The target was small ribosomal subunit protein bS6, from the bacterial candidate phyla: MKKYELMVIYEPALKEEGVKKEISLLKEKISSLKASIVKEDYWGIKDLAYEMEKNTSGYYNLLHVELNPDQINEITLFLRRHKSGVLRFLLTEI

The starting binder was a nanobody (VHH), numbered sequentially along its chain: DVQLQASGGGSVQAGGSLRLSCVASQNVSNFLLVGWYRQVPGSQRERVALIFGKAIRYAGSVEGRFTISRDNAKNSIYLQMNNLKPEDSAVYYCRAYLRDNYWGQGTQVTVSS

The two are predicted to dock like this:
């Protein structure tokens, strides 16, 4: 098990309720991989540094997770699935 | 390749101030993410302050006391630490991300009571 920080930016069109739903789905996916969620830091809606897919703002959420490196592809595929509303994510070992 | 050189650590009395600096080895004025993390031996590395695009976020334990900033002209990232407490003692690591994630080598901060 390694420790990771997972930053995810969601499109504003999801609205807060939709973002919370997508965060819950991500958490369920992580748990299904026998990984654990240590901490969540929900930032809410913030401006972007530059336009992403015609958006100038997005919802930011940061998760501190413990997972095996072998599970990274499954998580990245989940985040890139159609209609997830994810504008960008960054997974960093800490 | 980007290399980050952290400096500015040292020993101070509780209530004191320090300013950490982190200089990038290449011109990376467009880092998407810059931040400071800290680690006490035997513990997990924890986030202290982060700039992601235009968003700035602090750990609750340092908010109001620490200020992260970036000087793109000097390719530098700063952490101004005020009202230091013994609990702030740690090795501080700077972080920068553009396409890959880069870490500084760390700088020790020691706060005595």
């Amino acid at each position: 098990m390694k420790k990771y920080e997972l930053m995810v930016i969601y499109e504003p069109a999801l609205k807060e309720e939709g973002v919370k739903k997508e965060i819950s789905l991500l958490k369920e996916k992580i748990s299904s991989l026998k990984a654990s969620i240590v901490k969540e830091d929900y930032w809410g809606i913030k401006d972007l540094a530059y336009e992403m897919e015609k958006n100038t703002s997005g919802y930011y959420n940061l998760l501190h997770v413990e997972l095996n490196p072998d599970q990274i592809n499954e998580i990245t595929l989940f985040l890139r699935r159609h209609k997830s509303g994810v504008l960008r994510f960054l997974l960093t070992e800490i | 390749d980007v290399q980050l050189q952290a400096s500015g650590g040292g020993s101070v009395q509780a209530g004191g101030s320090l300013r950490l600096s982190c200089v990038a080895s290449q011109n990376v004025s467009n880092f998407l993410l810059v931040g400071w993390y800290r680690q006490v031996p035997g513990s997990q590395r924890e986030r202290v302050a982060l700039i992601f695009g235009k968003a700035i976020r602090y750990a609750g334990s340092v908010e109001g006391r620490f200020t992260i900033s970036r000087d793109n002209a000097k390719n530098s990232i700063y952490l101004q630490m005020n009202n230091l407490k013994p609990e702030d003692s740690a090795v501080y690591y700077c972080r920068a991300y553009l396409r890959d994630n880069y870490w500084g080598q760390g700088t020790q901060v020691t706060v005595s009571s």

The site lay mostly on the target's strands, where M7, I9, W43, Y60, L62 and L90 formed a hydrophobic surface bordered by acidic E5 and D41 and basic K46 and R88. Target L48 and A49 sat in an adjoining loop. The nanobody met this surface with its CDRs and with framework residues Y37, Q44 and R47.

All structures were computed rather than measured, and every effect came from comparing how a prediction model rated the interfaces. Each variant was made from, and judged against, the best design so far, called the parent.

## Variant 1: R95→L

R95→L in CDR3 was predicted to be severely damaging. The arginine had formed a salt bridge with target E5 and had hydrogen-bonded to and packed against target T92. Leucine can supply neither charge nor a side-chain hydrogen bond, which probably explains why the model could not place the variant reliably.

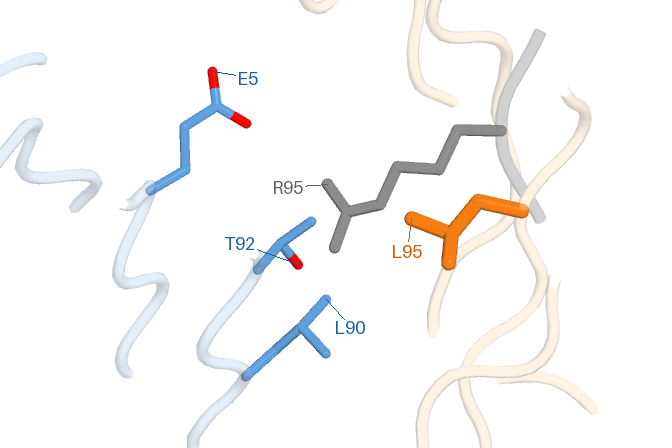
R95→L is shown near target E5, L90 and T92, with the old side chain gray, the new one orange and target residues blue. These views use one predicted model apiece and draw its polar contacts as dashes; the text goes by what most predictions agree on, which may be fewer bonds.

## Variant 2: L50→I

With L50→I in CDR2, the nanobody was far less likely to bind, by the model. The leucine had rested against target W43, and no dependable pose emerged with isoleucine. Isoleucine is equally hydrophobic but branches closer to the backbone, so shape may have mattered here.

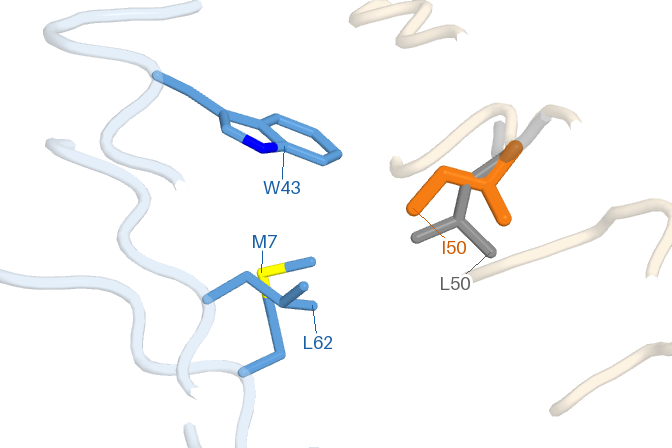
L50→I is shown with target M7, W43 and L62.

## Variant 3: G53→R and R95→L

Pairing G53→R in CDR2 with R95→L in CDR3 was predicted to diminish binding sharply. Binder G53 had only grazed target A49, whereas R95 had engaged target E5 and T92. The variant's pose was uncertain. Because R95→L alone had been comparably harmful, the result said little about G53→R.

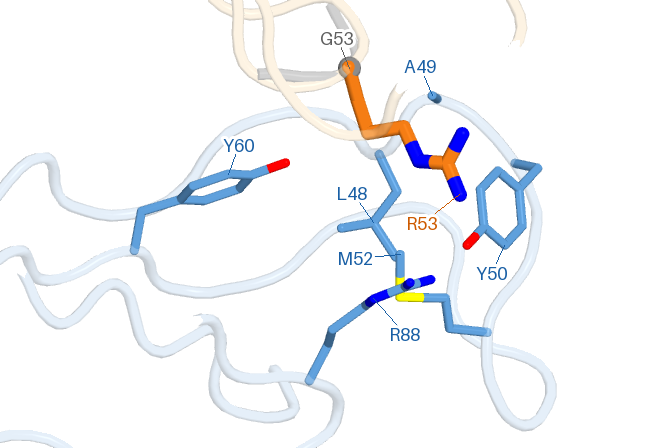
G53→R is overlaid on the parent's pose, with target L48, A49, Y50, M52, Y60 and R88.

## Variant 4: L32→F

The CDR1 replacement L32→F was predicted to be strongly damaging. Leucine had packed against target R88, and the phenylalanine variant found no convincing position on the target. A large, rigid ring may have been hard to accommodate there.

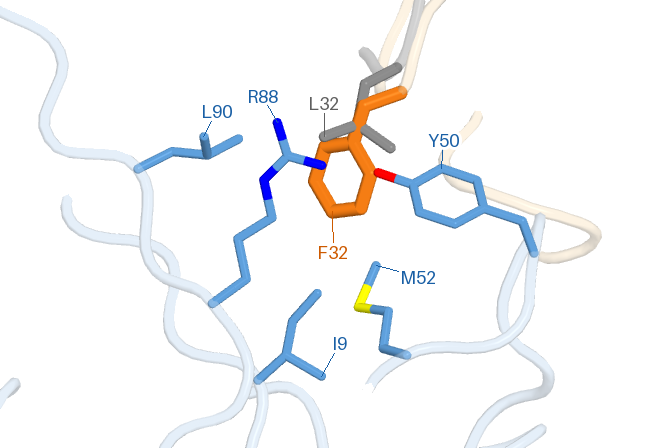
L32→F is shown with target I9, Y50, M52, R88 and L90.

## Variant 5: G53→R

On its own, G53→R was predicted to boost binding, and this variant became the parent. Where glycine had merely brushed target A49, arginine packed against target A49 and Y50 and hydrogen-bonded to the latter. These additions may have outweighed its proximity to the like-charged target R88. Elsewhere, binder R57 no longer sat close to the positive charge of target K46.

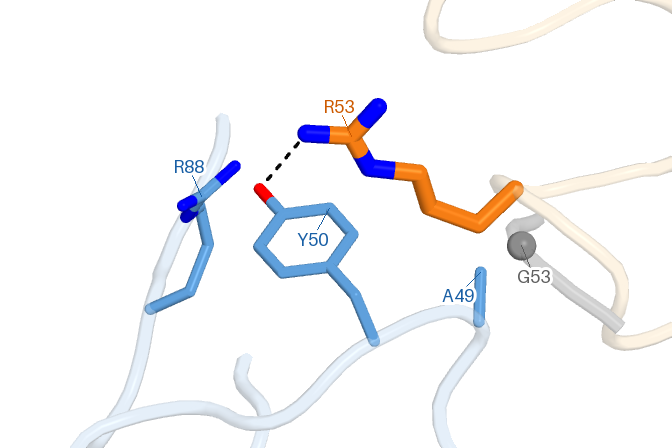
G53→R is shown with target A49, Y50 and R88.

## Variant 6: F52→L

By the model, F52→L in CDR2 made binding much less likely. The phenylalanine had lain among target M7, I9, W43, Y60 and L90, at the heart of the hydrophobic surface. The variant could not be positioned with confidence, perhaps because the smaller leucine covered too little of that surface.

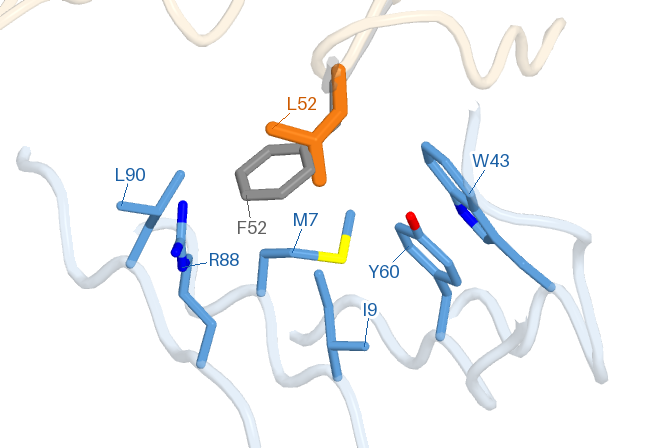
F52→L is shown with target M7, I9, W43, Y60, R88 and L90.

## Variant 7: L50→A

A steep drop in predicted binding followed L50→A. The model gave no trustworthy pose, and alanine's methyl group was probably too short to replace leucine against target W43. Together with the isoleucine result, this suggested a need for both reach and a particular shape.

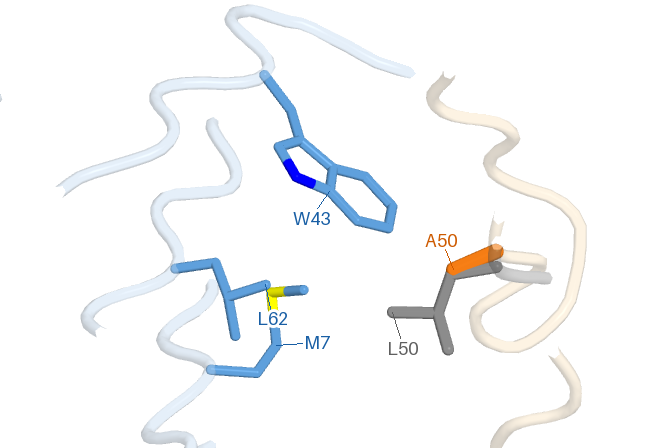
L50→A is shown with target M7, W43 and L62.

## Variant 8: L50→R

L50→R was predicted to be highly damaging. It put a long, charged side chain where leucine had met target W43, and the binding mode became uncertain. With isoleucine, alanine and arginine all faring badly, the position appeared to need a close nonpolar fit that leucine provided.

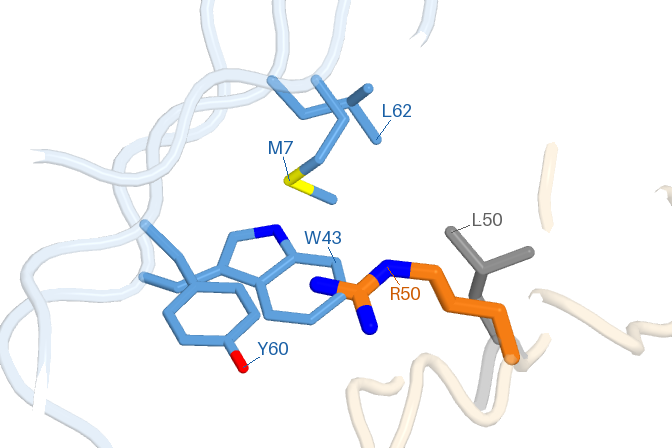
L50→R is superimposed on the parent's pose, with target M7, W43, Y60 and L62.

## Variant 9: K54→P and Y97→W

The variant carrying K54→P in CDR2 and Y97→W in CDR3 was far less likely to bind, by the model, and had no reliable pose. Binder K54 had lain against target A49, and Y97 against target L90 and T92. Proline could have distorted the loop, or tryptophan could have crowded the strands, but neither replacement was tested alone.

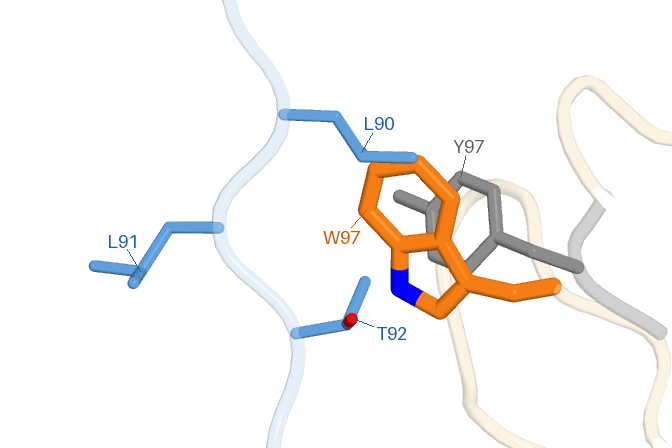
Y97→W is laid onto the parent's pose, with target L90, L91 and T92.

## Variant 10: L32→E

L32→E in CDR1 was predicted to be highly advantageous and was carried forward with R53. In the parent, the leucine had packed against target L90. Glutamate instead formed a salt bridge with target R88. A flexible, acidic side chain plausibly suited this basic edge of the site, especially with binder R53 also near that target arginine.

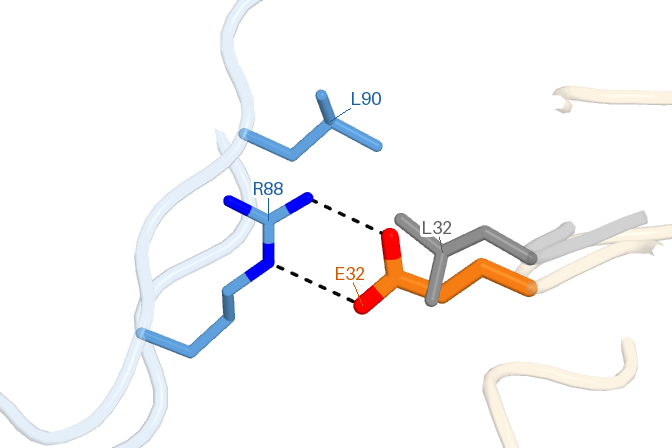
L32→E is shown with target R88 and L90.

## Variant 11: R99→S

R99→S in CDR3 was predicted to be tolerated, with no clear gain, so the parent was kept. Neither residue made a persistent contact with the target. Binder R53 lost its hydrogen bond and packing with target Y50 at no evident cost, which suggested that those contacts were dispensable in this parent.

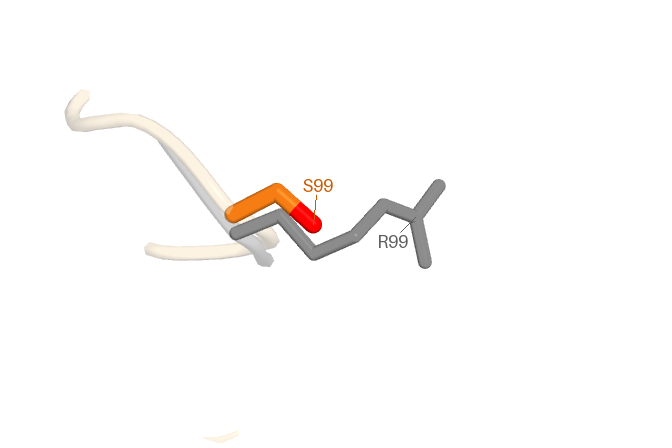
R99→S is shown, with no target residue close enough to be drawn.

## Variant 12: R53→G and Y58→E

Together, R53→G and Y58→E in CDR2 were predicted to boost binding, and both passed into the new parent. Restoring glycine gave up the hydrogen bond to target Y50 and the packing on target Y50 and M52, leaving only a light touch on target A49. It also removed a positive charge from beside target R88. Binder position 58 had no stable target contact as either residue, while binder I56 gained a backbone hydrogen bond to target K46.

Relief of repulsion or a shift in the loop might have helped, but the gain could not be assigned to either replacement. The earlier benefit of R53 had come in a parent with L32 and Y58.

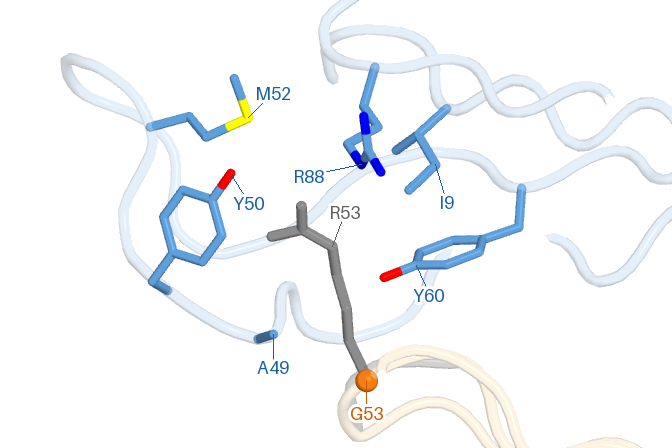
R53→G is shown with target I9, A49, Y50, M52, Y60 and R88.

## Variant 13: I56→G

Predicted binding was essentially unchanged by I56→G in CDR2, and the parent retained isoleucine. Both residues hydrogen-bonded to target K46 through the backbone, which probably explains why the side chain could be removed.

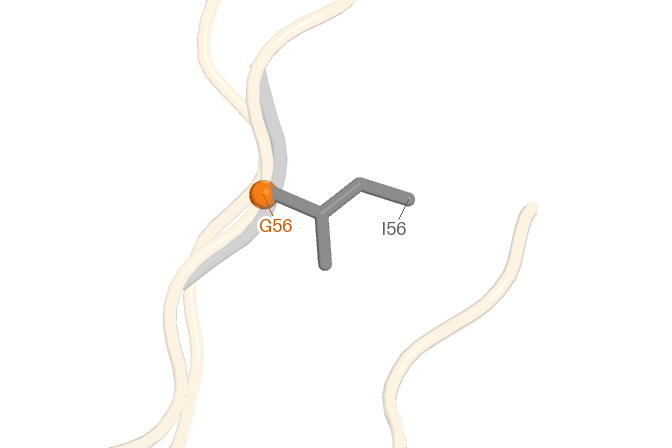
I56→G is shown, with no target residue near enough to appear.

## Variant 14: E32→L and R99→G

The combination of E32→L in CDR1 and R99→G in CDR3 was predicted to be neutral and was not adopted. The salt bridge to target R88 gave way to leucine packing against the same residue, and binder position 99 still had no lasting target contact.

The contacts did not explain why glutamate could now be lost so cheaply after its large earlier benefit. It may have mattered most while binder R53 was near target R88, although an offsetting effect of R99→G could not be excluded.

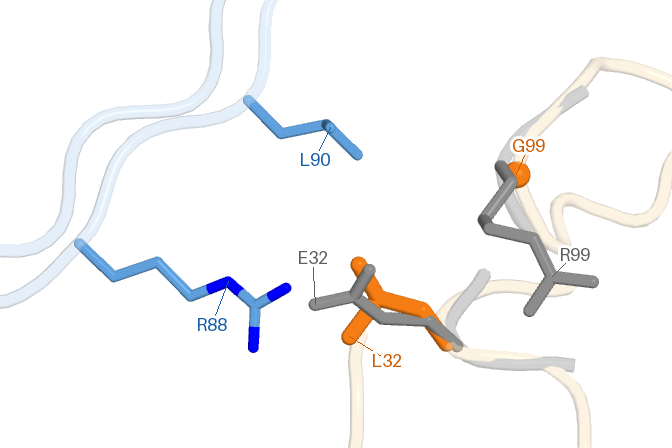
E32→L and R99→G are shown with target R88 and L90.

## Variant 15: F52→L

Tested again in the current parent, F52→L was predicted to diminish binding, though less severely than in variant 6. This time the model placed the binder, and leucine still reached target M7 and Y60 but lost phenylalanine's contacts with target I9, W43 and L90. This supported the inference that the aromatic ring was needed to span the hydrophobic surface. The parent kept F52.

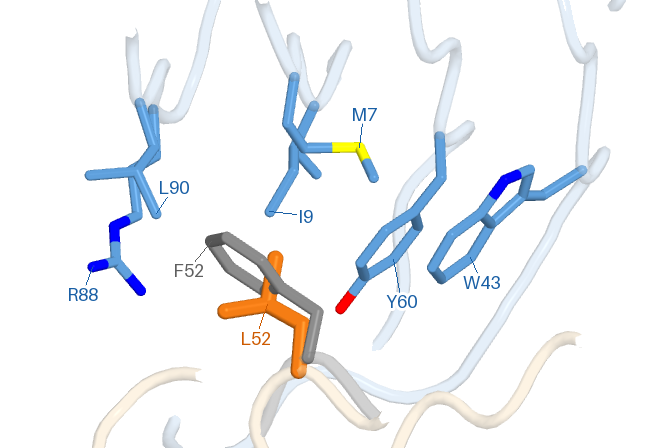
F52→L is shown among target M7, I9, W43, Y60, R88 and L90.

## Variant 16: K54→R

K54→R in CDR2 left the nanobody about as likely to bind, by the model, and the parent stood. Both side chains are long and basic, and both packed against target A49, so arginine apparently offered nothing new.

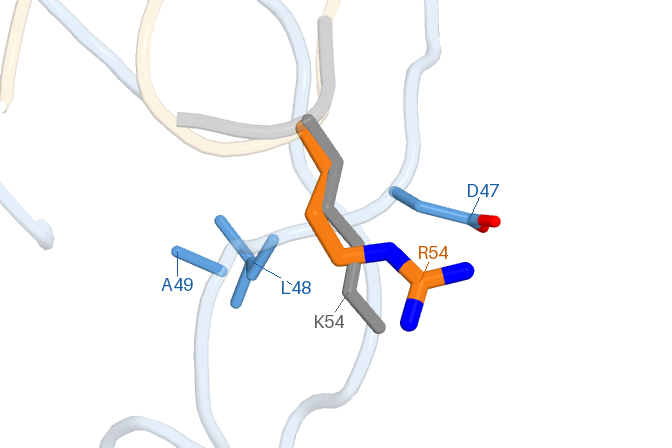
K54→R is shown with target D47, L48 and A49.

## Best design and the target's preferences

The best design overall was variant 12: DVQLQASGGGSVQAGGSLRLSCVASQNVSNFELVGWYRQVPGSQRERVALIFGKAIREAGSVEGRFTISRDNAKNSIYLQMNNLKPEDSAVYYCRAYLRDNYWGQGTQVTVSS

It differed from the start only by L32→E and Y58→E. Its interface was modelled with confidence, and it was predicted to be far more likely to bind than the starting nanobody.

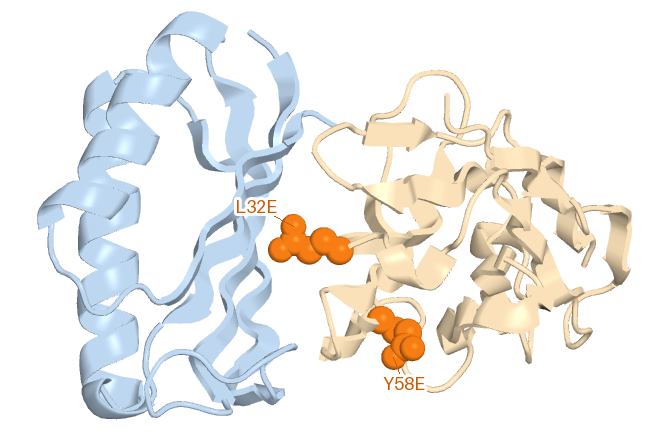
The whole final complex is shown with the target pale blue, the binder pale orange and the side chains that differ from the start as orange spheres.

The predictions favored a closely fitted hydrophobic center, with the ring of binder F52 spanning target M7, I9, W43, Y60 and L90, and binder L50 against target W43. They also favored positive charge facing the target's acidic residues, notably binder R95 at target E5. Binder R47 formed salt bridges with target E5 and D41, and binder R57 with target D41, although neither arginine was varied.

Near target R88, glutamate at binder position 32 was favored while binder R53 was present, and leucine appeared adequate in a later background. Glycine at binder position 53 was favored in combination with E58. Binder positions 56 and 99 accepted small residues, and position 54 accepted lysine or arginine.

The predictions argued against shrinking F52, exchanging L50 for isoleucine, alanine or arginine, replacing R95 with leucine, placing phenylalanine at binder position 32, or combining K54→P with Y97→W.